The binding site on small ribosomal subunit protein bS16, from Candidatus Woesebacteria, poses a problem of mixed chemistry. Leucines and aromatic rings lie among lysines and glutamates, on a surface assembled from helices, strands and loops. A binder has to cover the greasy parts without stranding a charge or burying a polar group that has no partner.

The target sequence: MIKIRLSRLGKRNKPFYRIVAIDESKKREGEPREVLGFWNPVKKEFKINQEKLEDWLKKGAVLNQSVKNLLGK

The starting binder, a nanobody (VHH) of 120 residues: QVQLQESGGGSVQAGGSLRLSCVASGSISRISLDDWYRQAPGKQRELVAGILYSGITGYGDFVKGRFTISRDNAKNTVYLQMDSLKPEDTAVYYCAALVDKGYDKYRYYWGHGTQVTVSS

Predicted starting complex, target first:
Amino acid sequence: MIKIRLSRLGKRNKPFYRIVAIDESKKREGEPREVLGFWNPVKKEFKINQEKLEDWLKKGAVLNQSVKNLLGK
Amino acid sequence: QVQLQESGGGSVQAGGSLRLSCVASGSISRISLDDWYRQAPGKQRELVAGILYSGITGYGDFVKGRFTISRDNAKNTVYLQMDSLKPEDTAVYYCAALVDKGYDKYRYYWGHGTQVTVSS
């Protein structure tokens, strides 16, 4: 199952996230199928490649809870 | 169904400003992300700006502080203020919305586009 999730980068006190499409059935952390963008909570800055995200959603990818939280609730 | 309609496009001299609007209508439950994209003839569509439901914004690298995205939730309207316009900003500008449809389903909707022309 392909999930859209946040992949943490950066230092312990300076979180930075990539937004990735990843196959959780293979259980390979850090090996995403595609990078879709980023979320920087320190600078409150984001970018999402919507063409790629839309394509993955059409293929049945599911947003994980952290991405849903970023999108707002 | 969600329908998006852009307005505010037109012709302007280099250095000028335009303000684009995009009004969403229809079965609008929740718009998680509003975006502006542009496409010039012969080029791929590229991200201009986005705004999350929380109000957090993001911009394409080429924007460099010249454009500002904002939203009026009461009017279901997103705006793109474009300042210091350059001829290379000439393109059709599209708004798009990622709508939460429930049951872990999200869908993009696209507007019809509005032409922006910047002359030297």

Residues are numbered sequentially along each chain, not by an antibody numbering scheme. All structures and outcomes here are computed, and none has been checked by experiment. Each variant is built on the current lead, the best design so far, and compared with it.

## Variant 1: L98->I

The predicted consequence of L98->I for complex formation is a large loss. In the starting binder, L98 of CDR3 rests against target L71, whereas the variant finds no reliable binding pose. Isoleucine is just as greasy but branches closer to the backbone, so shape probably matters here.

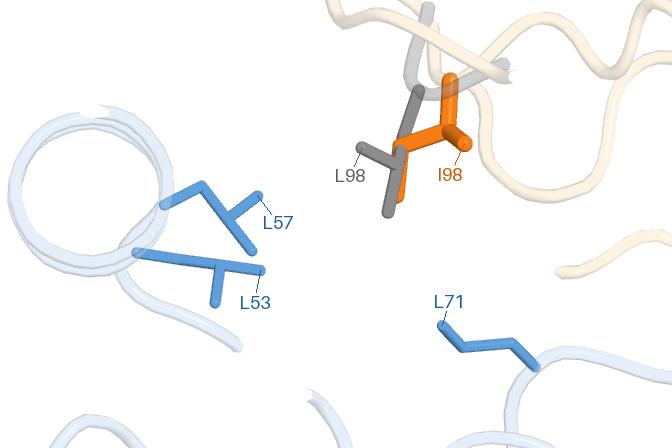
L98->I overlaid on the earlier pose, with the old side chain gray, the new one orange and target L53, L57 and L71 blue. In every panel, a dashed line is a polar contact in that particular model; the description keeps to bonds found in a majority of the models.

## Variant 2: D104->I

The computed binding outcome for D104->I is a large loss. Binder D104, in CDR3, forms a salt bridge with target K68. Isoleucine cannot pair with that positive charge, which may be part of why no dependable complex emerges.

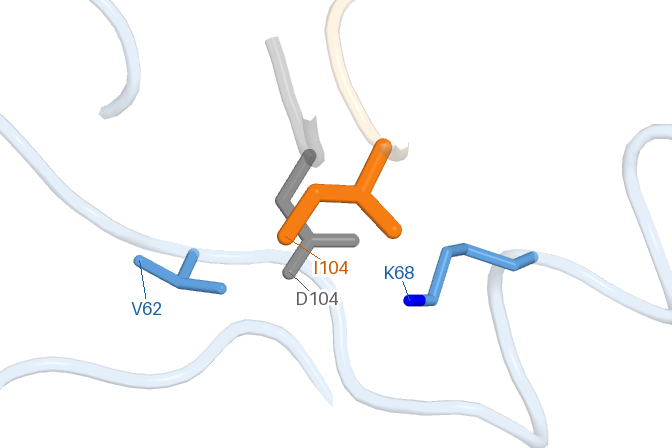
D104->I overlaid on the earlier pose, near target V62 and K68.

## Variant 3: D34->E

With D34->E, predicted binding improves. Neither side chain at this CDR1 position keeps steady contact with the target, so the effect is presumably indirect. Elsewhere, binder D104 now meets target V62 and binder Y106 reaches target L57, while binder R30 loses its hydrogen bond to the backbone of target G72. This variant becomes the current lead.

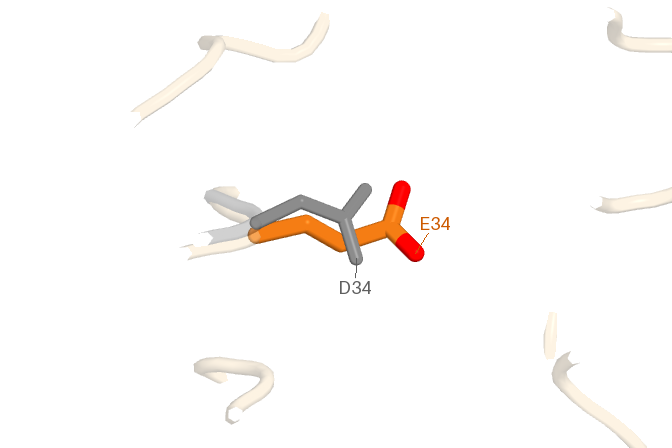
D34->E, with no target residue near enough to draw.

## Variant 4: S32->D and I56->F

Together, S32->D and I56->F are expected to make the nanobody bind far worse. In the lead, S32 of CDR1 touches target L71, and I56 of CDR2 lies against target W39, K44 and F46. The variant has no credible pose. A charge beside leucine or an oversized ring could be responsible, but the pair cannot be separated.

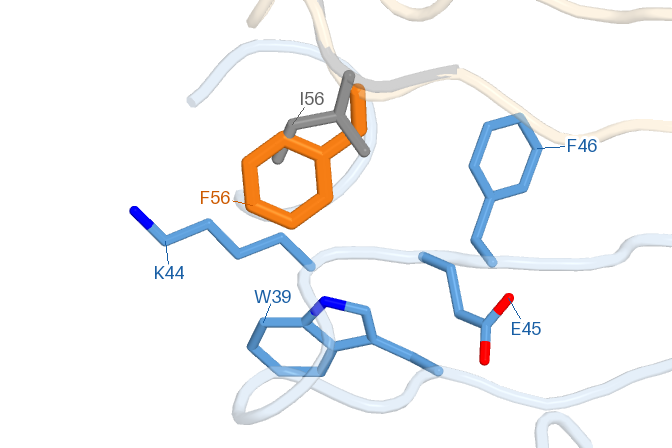
I56->F beside target W39, K44, E45 and F46.

## Variant 5: D104->L

D104->L renders the modelled binder less sticky toward the target. Leucine still touches target V62 and K68, but the salt bridge is gone, as is the hydrogen bond from binder W110 to target E54. Nonpolar contact seems a poor substitute for charge pairing. Isoleucine fared worse still, though on an earlier lead, so shape may also count.

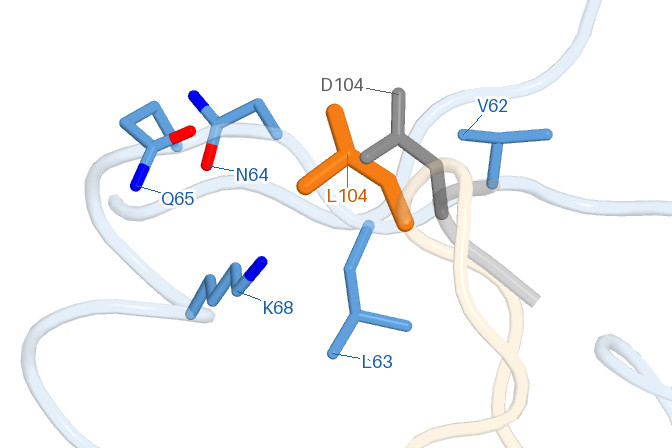
D104->L among target V62, L63, N64, Q65 and K68.

## Variant 6: L52->F and G58->I

The variant carrying L52->F and G58->I is, in the model, a much weaker binder. In the lead's CDR2, L52 nestles against target F46, L70 and L71, and G58 just grazes F46. Both edits add bulk, and the complex no longer settles into a clear pose. Crowding from either is plausible.

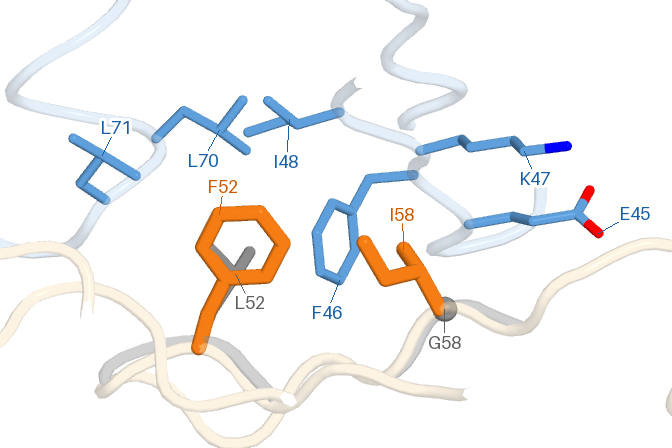
L52->F and G58->I overlaid on the earlier pose, near target F46, L70 and L71.

## Variant 7: T57->W

For T57->W, the predicted effect on complex formation is a large loss. Binder T57, in CDR2, only brushes target K44 and F46, yet tryptophan leaves no trustworthy pose. So little contact does not explain the result; the large ring may disturb the loop itself.

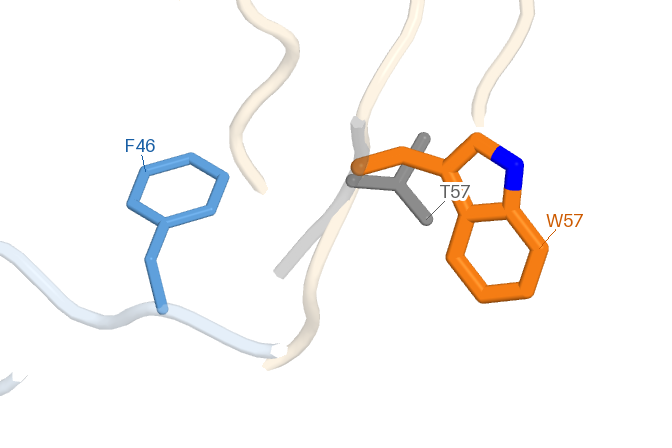
T57->W overlaid on the earlier pose, near target F46.

## Variant 8: D100->Y

Against the current lead, the computed outcome for D100->Y is a wash. Binder D100, in CDR3, hardly reaches target K73, and tyrosine finds no steady partner. Binder L33 gains contact with target I48, while the contacts of binder D104 with target V62 and binder Y106 with target L57 lapse. The edit is not kept.

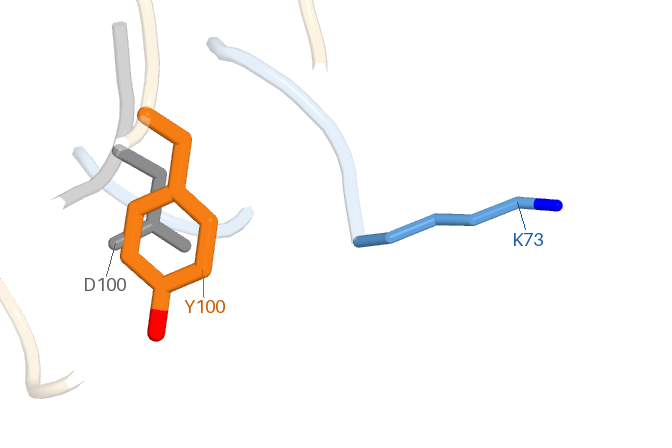
D100->Y near target K73.

## Variant 9: I31->Q and D104->Y

With I31->Q and D104->Y, predicted binding worsens sharply. Binder I31, in CDR1, makes only glancing contact with target K73, whereas D104 touches target V62 and pairs with K68. No reliable pose survives. Losing the acid fits the earlier results at 104, although the glutamine may contribute.

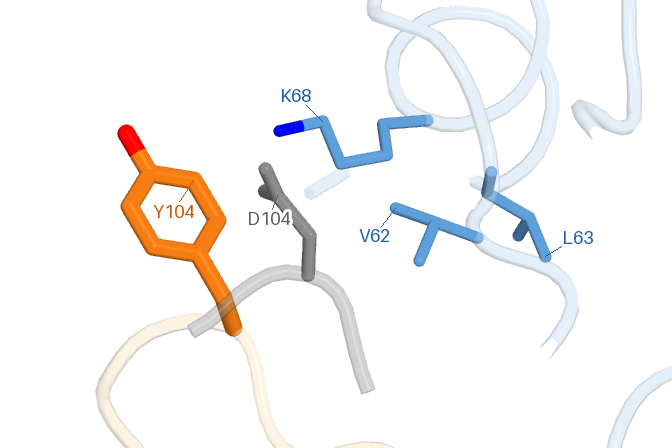
D104->Y overlaid on the earlier pose, near target V62, L63 and K68.

## Variant 10: Y53->K

Y53->K is predicted to make the nanobody bind better. In CDR2, the tyrosine lies against target G72, while lysine only skims L71 and G72. Binder D100 gains a salt bridge with target K73, although binder R30 also comes close to that like charge. Since the new lysine does little directly, removing the ring may let the target's tail settle differently. This is now the current lead.

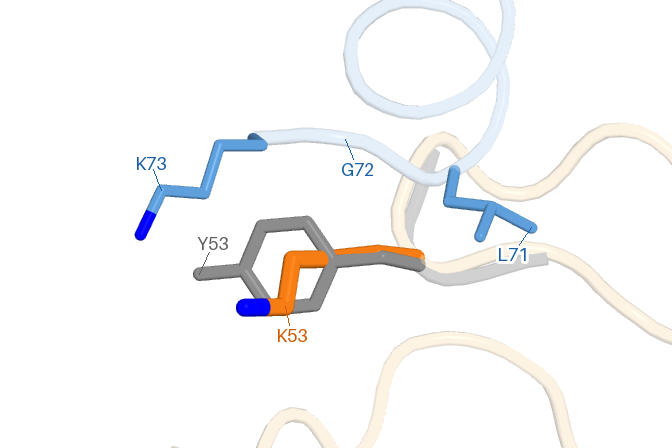
Y53->K beside target L71, G72 and K73.

## Variant 11: S54->G and R107->K

S54->G and R107->K together render the modelled binder stickier. S54 of CDR2 has no steady target contact, but G54 forms a backbone-to-backbone hydrogen bond with target G72. Binder K53 and G55 add similar bonds with target L71 and K73, and binder L52 gains contact with K73. That lysine loses both its salt bridge with binder D100 and its unfavorable closeness to binder R30.

Glycine permits backbone angles that other residues resist, which may help CDR2 align with the target's tail. Position 107, in CDR3, has no steady target contact before or after, but neither edit is tested alone, so the credit stays with the pair. Both pass into the current lead.

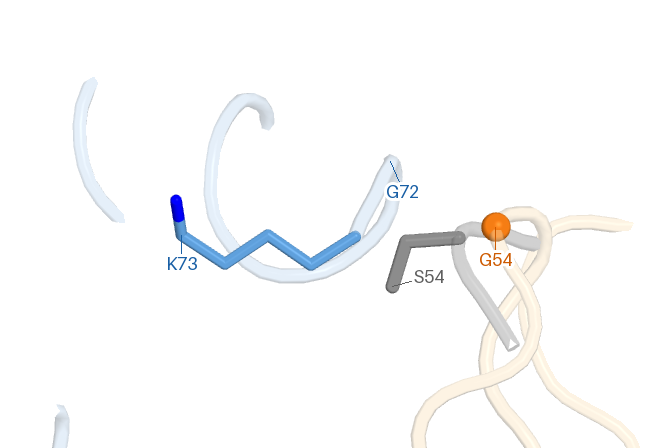
S54->G beside target G72 and K73.

## Variant 12: R30->S

Modelled with the target, the R30->S variant seems no different as a binder. In the current lead, this CDR1 arginine has no lasting target contact, and serine makes none either. There is apparently little to lose, and the lead keeps R30.

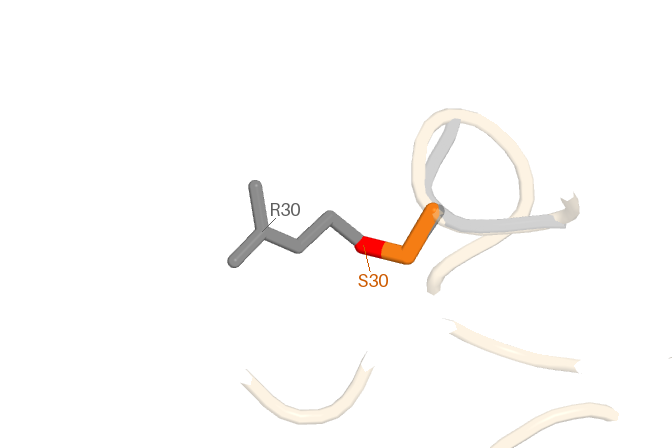
R30->S, with no target residue within drawing range.

## Variant 13: T57->I and Y106->G

The predicted consequence of T57->I with Y106->G is a large loss. Binder T57 sits at the fringe of target K44 and F46, while Y106 of CDR3 spreads across target L57, L63, K68 and L71. No convincing pose remains. Removing the ring is an obvious suspect, but position 57 has already proved sensitive to tryptophan, so either edit may be involved.

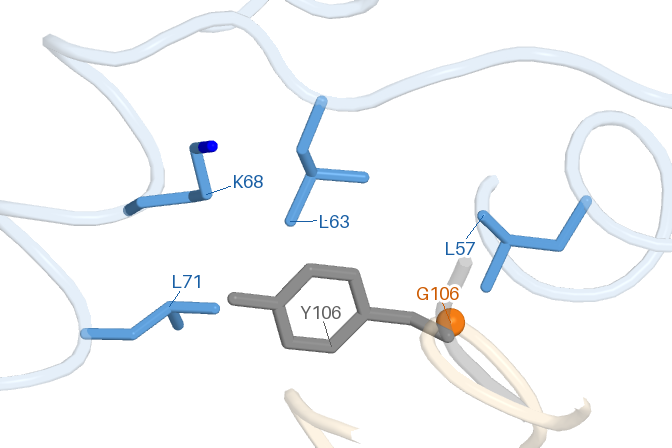
Y106->G overlaid on the earlier pose, near target L57, L63, K68 and L71.

## Variant 14: Y106->D

The computed binding outcome for Y106->D is a large loss, this time with position 106 changed alone. Tyrosine covers target leucines and touches K68; with aspartate, the binder has no dependable pose. An acid might in principle pair with the lysine, but it is short and costly to bury. This patch appears to need a broad, mostly nonpolar side chain.

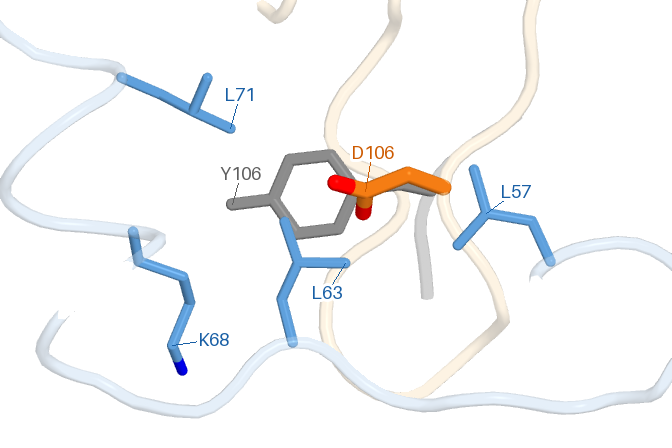
Y106->D overlaid on the earlier pose, near target L57, L63, K68 and L71.

## Variant 15: L33->K

With L33->K, predicted binding holds. Leucine at this CDR1 position touches target F46, and lysine reaches F46, I48 and L71, probably through its hydrocarbon stem. Binder D104 gains a backbone hydrogen bond with target L63, and binder Y108 meets target L57. In exchange, framework Y37 loses its hydrogen bonds to the backbone of target I48 and Q50, and framework L47 leaves target K47. The changes seem to cancel, and L33 stays.

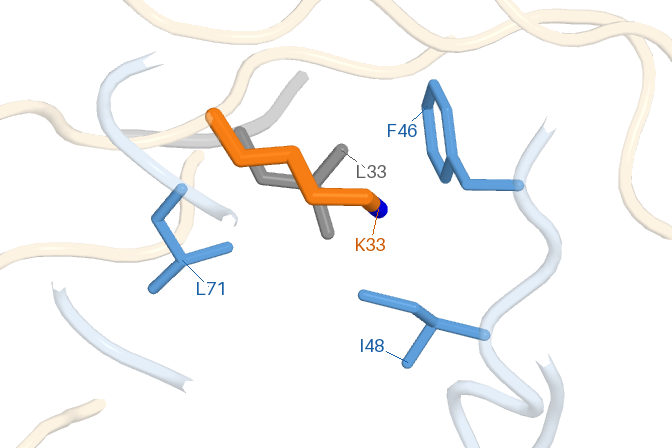
L33->K against target F46, I48 and L71.

## Variant 16: L33->R and Y59->R

L33->R and Y59->R are expected to make the nanobody bind far worse. Binder L33 lies on target F46, and Y59 of CDR2 lightly touches target F46 and K47. The variant yields no credible pose. Since lysine is tolerated at 33, positive charge there is an insufficient explanation. Arginine's bulkier tip, or repulsion between binder R59 and target K47, might be responsible.

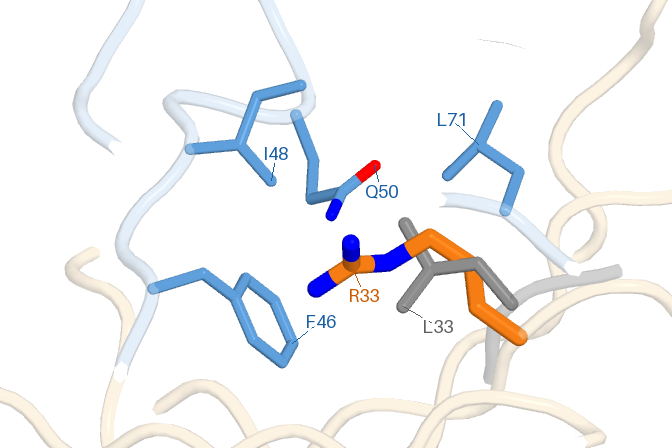
L33->R near target F46, I48, Q50 and L71.

## Variant 17: L52->D and D104->E

L52->D and D104->E render the modelled binder much less sticky, with no reliable pose. Binder L52 contacts target F46, L70, L71 and K73, so aspartate brings a charge into largely greasy surroundings. Glutamate at 104 keeps the charge that pairs with target K68 but lengthens its reach. The first looks more disruptive, though this variant cannot tell them apart.

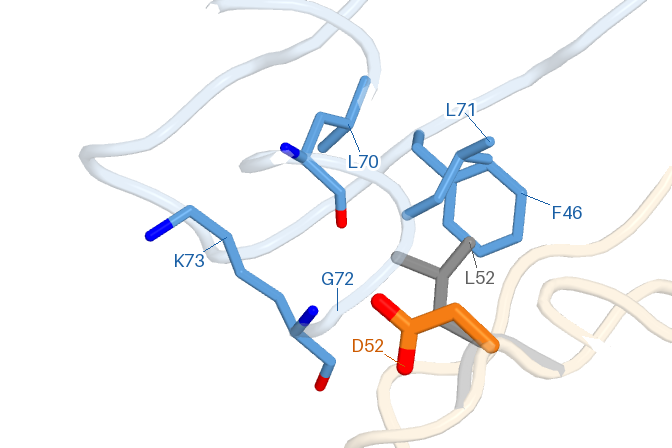
L52->D overlaid on the earlier pose, near target F46, L70, L71, G72 and K73.

## Variant 18: K53->S

In the modelled complex, the K53->S variant seems neither stronger nor weaker. Serine keeps the backbone hydrogen bond with target L71 and adds one from its side chain, while binder Y37 loses its bond to the backbone of target I48. This suggests that the earlier gain at 53 owes more to losing tyrosine than to adding charge. The lead retains K53.

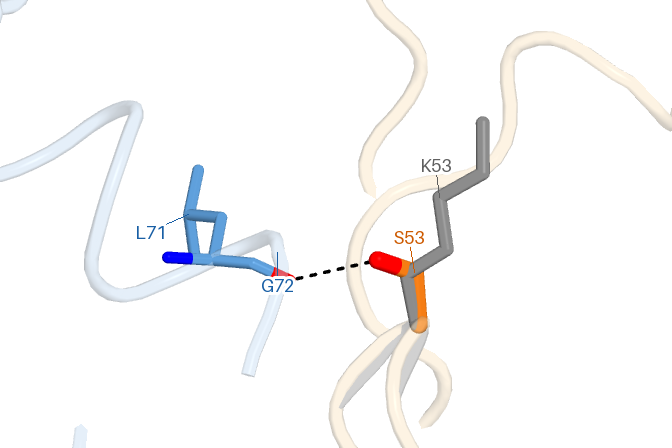
K53->S beside target L71 and G72.

## Variant 19: L33->I

For L33->I, the predicted effect on complex formation is a loss. Isoleucine touches target L71 instead of F46, and binder L98 and Y106 both lose their contact with L71. Leucine and lysine each reach F46 and neither branches next to the backbone, so early branching may be what unsettles this cluster.

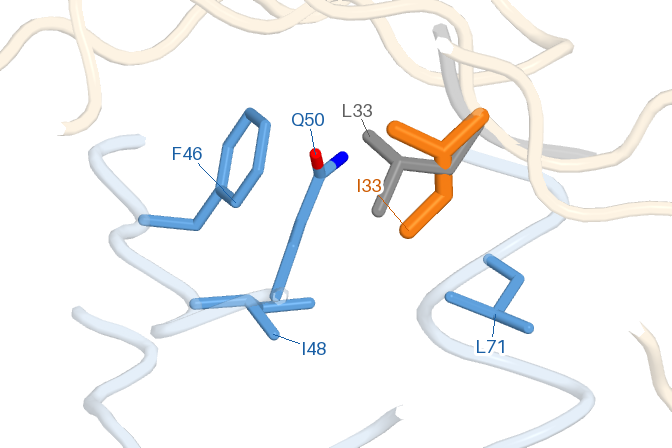
L33->I near target F46, I48, Q50 and L71.

## What the target asks of a binder

The best design overall is variant 11, carrying D34->E, Y53->K, S54->G and R107->K. It is predicted to bind far better than the starting nanobody, with moderate confidence in the modelled interface.

Its sequence: QVQLQESGGGSVQAGGSLRLSCVASGSISRISLEDWYRQAPGKQRELVAGILKGGITGYGDFVKGRFTISRDNAKNTVYLQMDSLKPEDTAVYYCAALVDKGYDKYKYYWGHGTQVTVSS

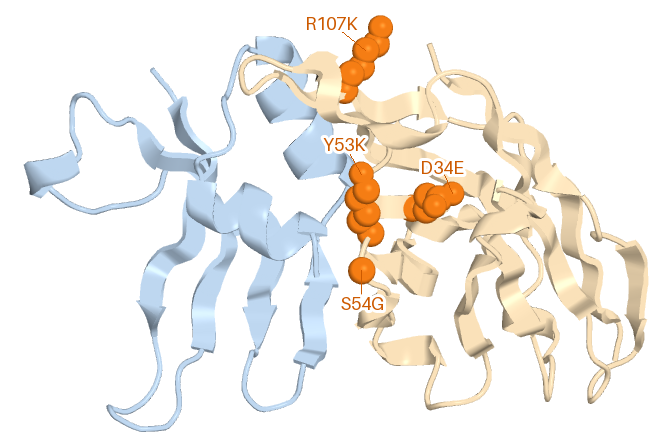
The whole final complex, with the target pale blue, the binder pale orange and side chains that differ from the start as orange spheres.

The predictions favor a well-fitted nonpolar center. Binder L33, L52 and I56 cover target F46, while S32, L52, L98 and Y106 gather around target L71. The single edits support leucine at 98, a broad ring at 106, and leucine or lysine at 33.

Around that center, they favor specific polar partners, above all aspartate at binder 104 opposite target K68. The final model also pairs binder D61 with target K47, and hydrogen bonds binder Y37 to the backbone of target I48 and Q50 and binder W110 to target E54, though these binder positions are untested. Binder residues 53 to 56 bind the target's tail, L71 to K73, through backbone hydrogen bonds, with lysine or serine at 53 and glycine at 54 in the favored designs. Glutamate at 34 appears to help indirectly.

The predictions disfavor isoleucine at binder 33 or 98, greasy replacements at 104, an acid at 106 and tryptophan at 57. Added bulk at 52, 56 or 58, and new charge at 32, 52 or 59, also call for caution, although that evidence comes only from paired edits.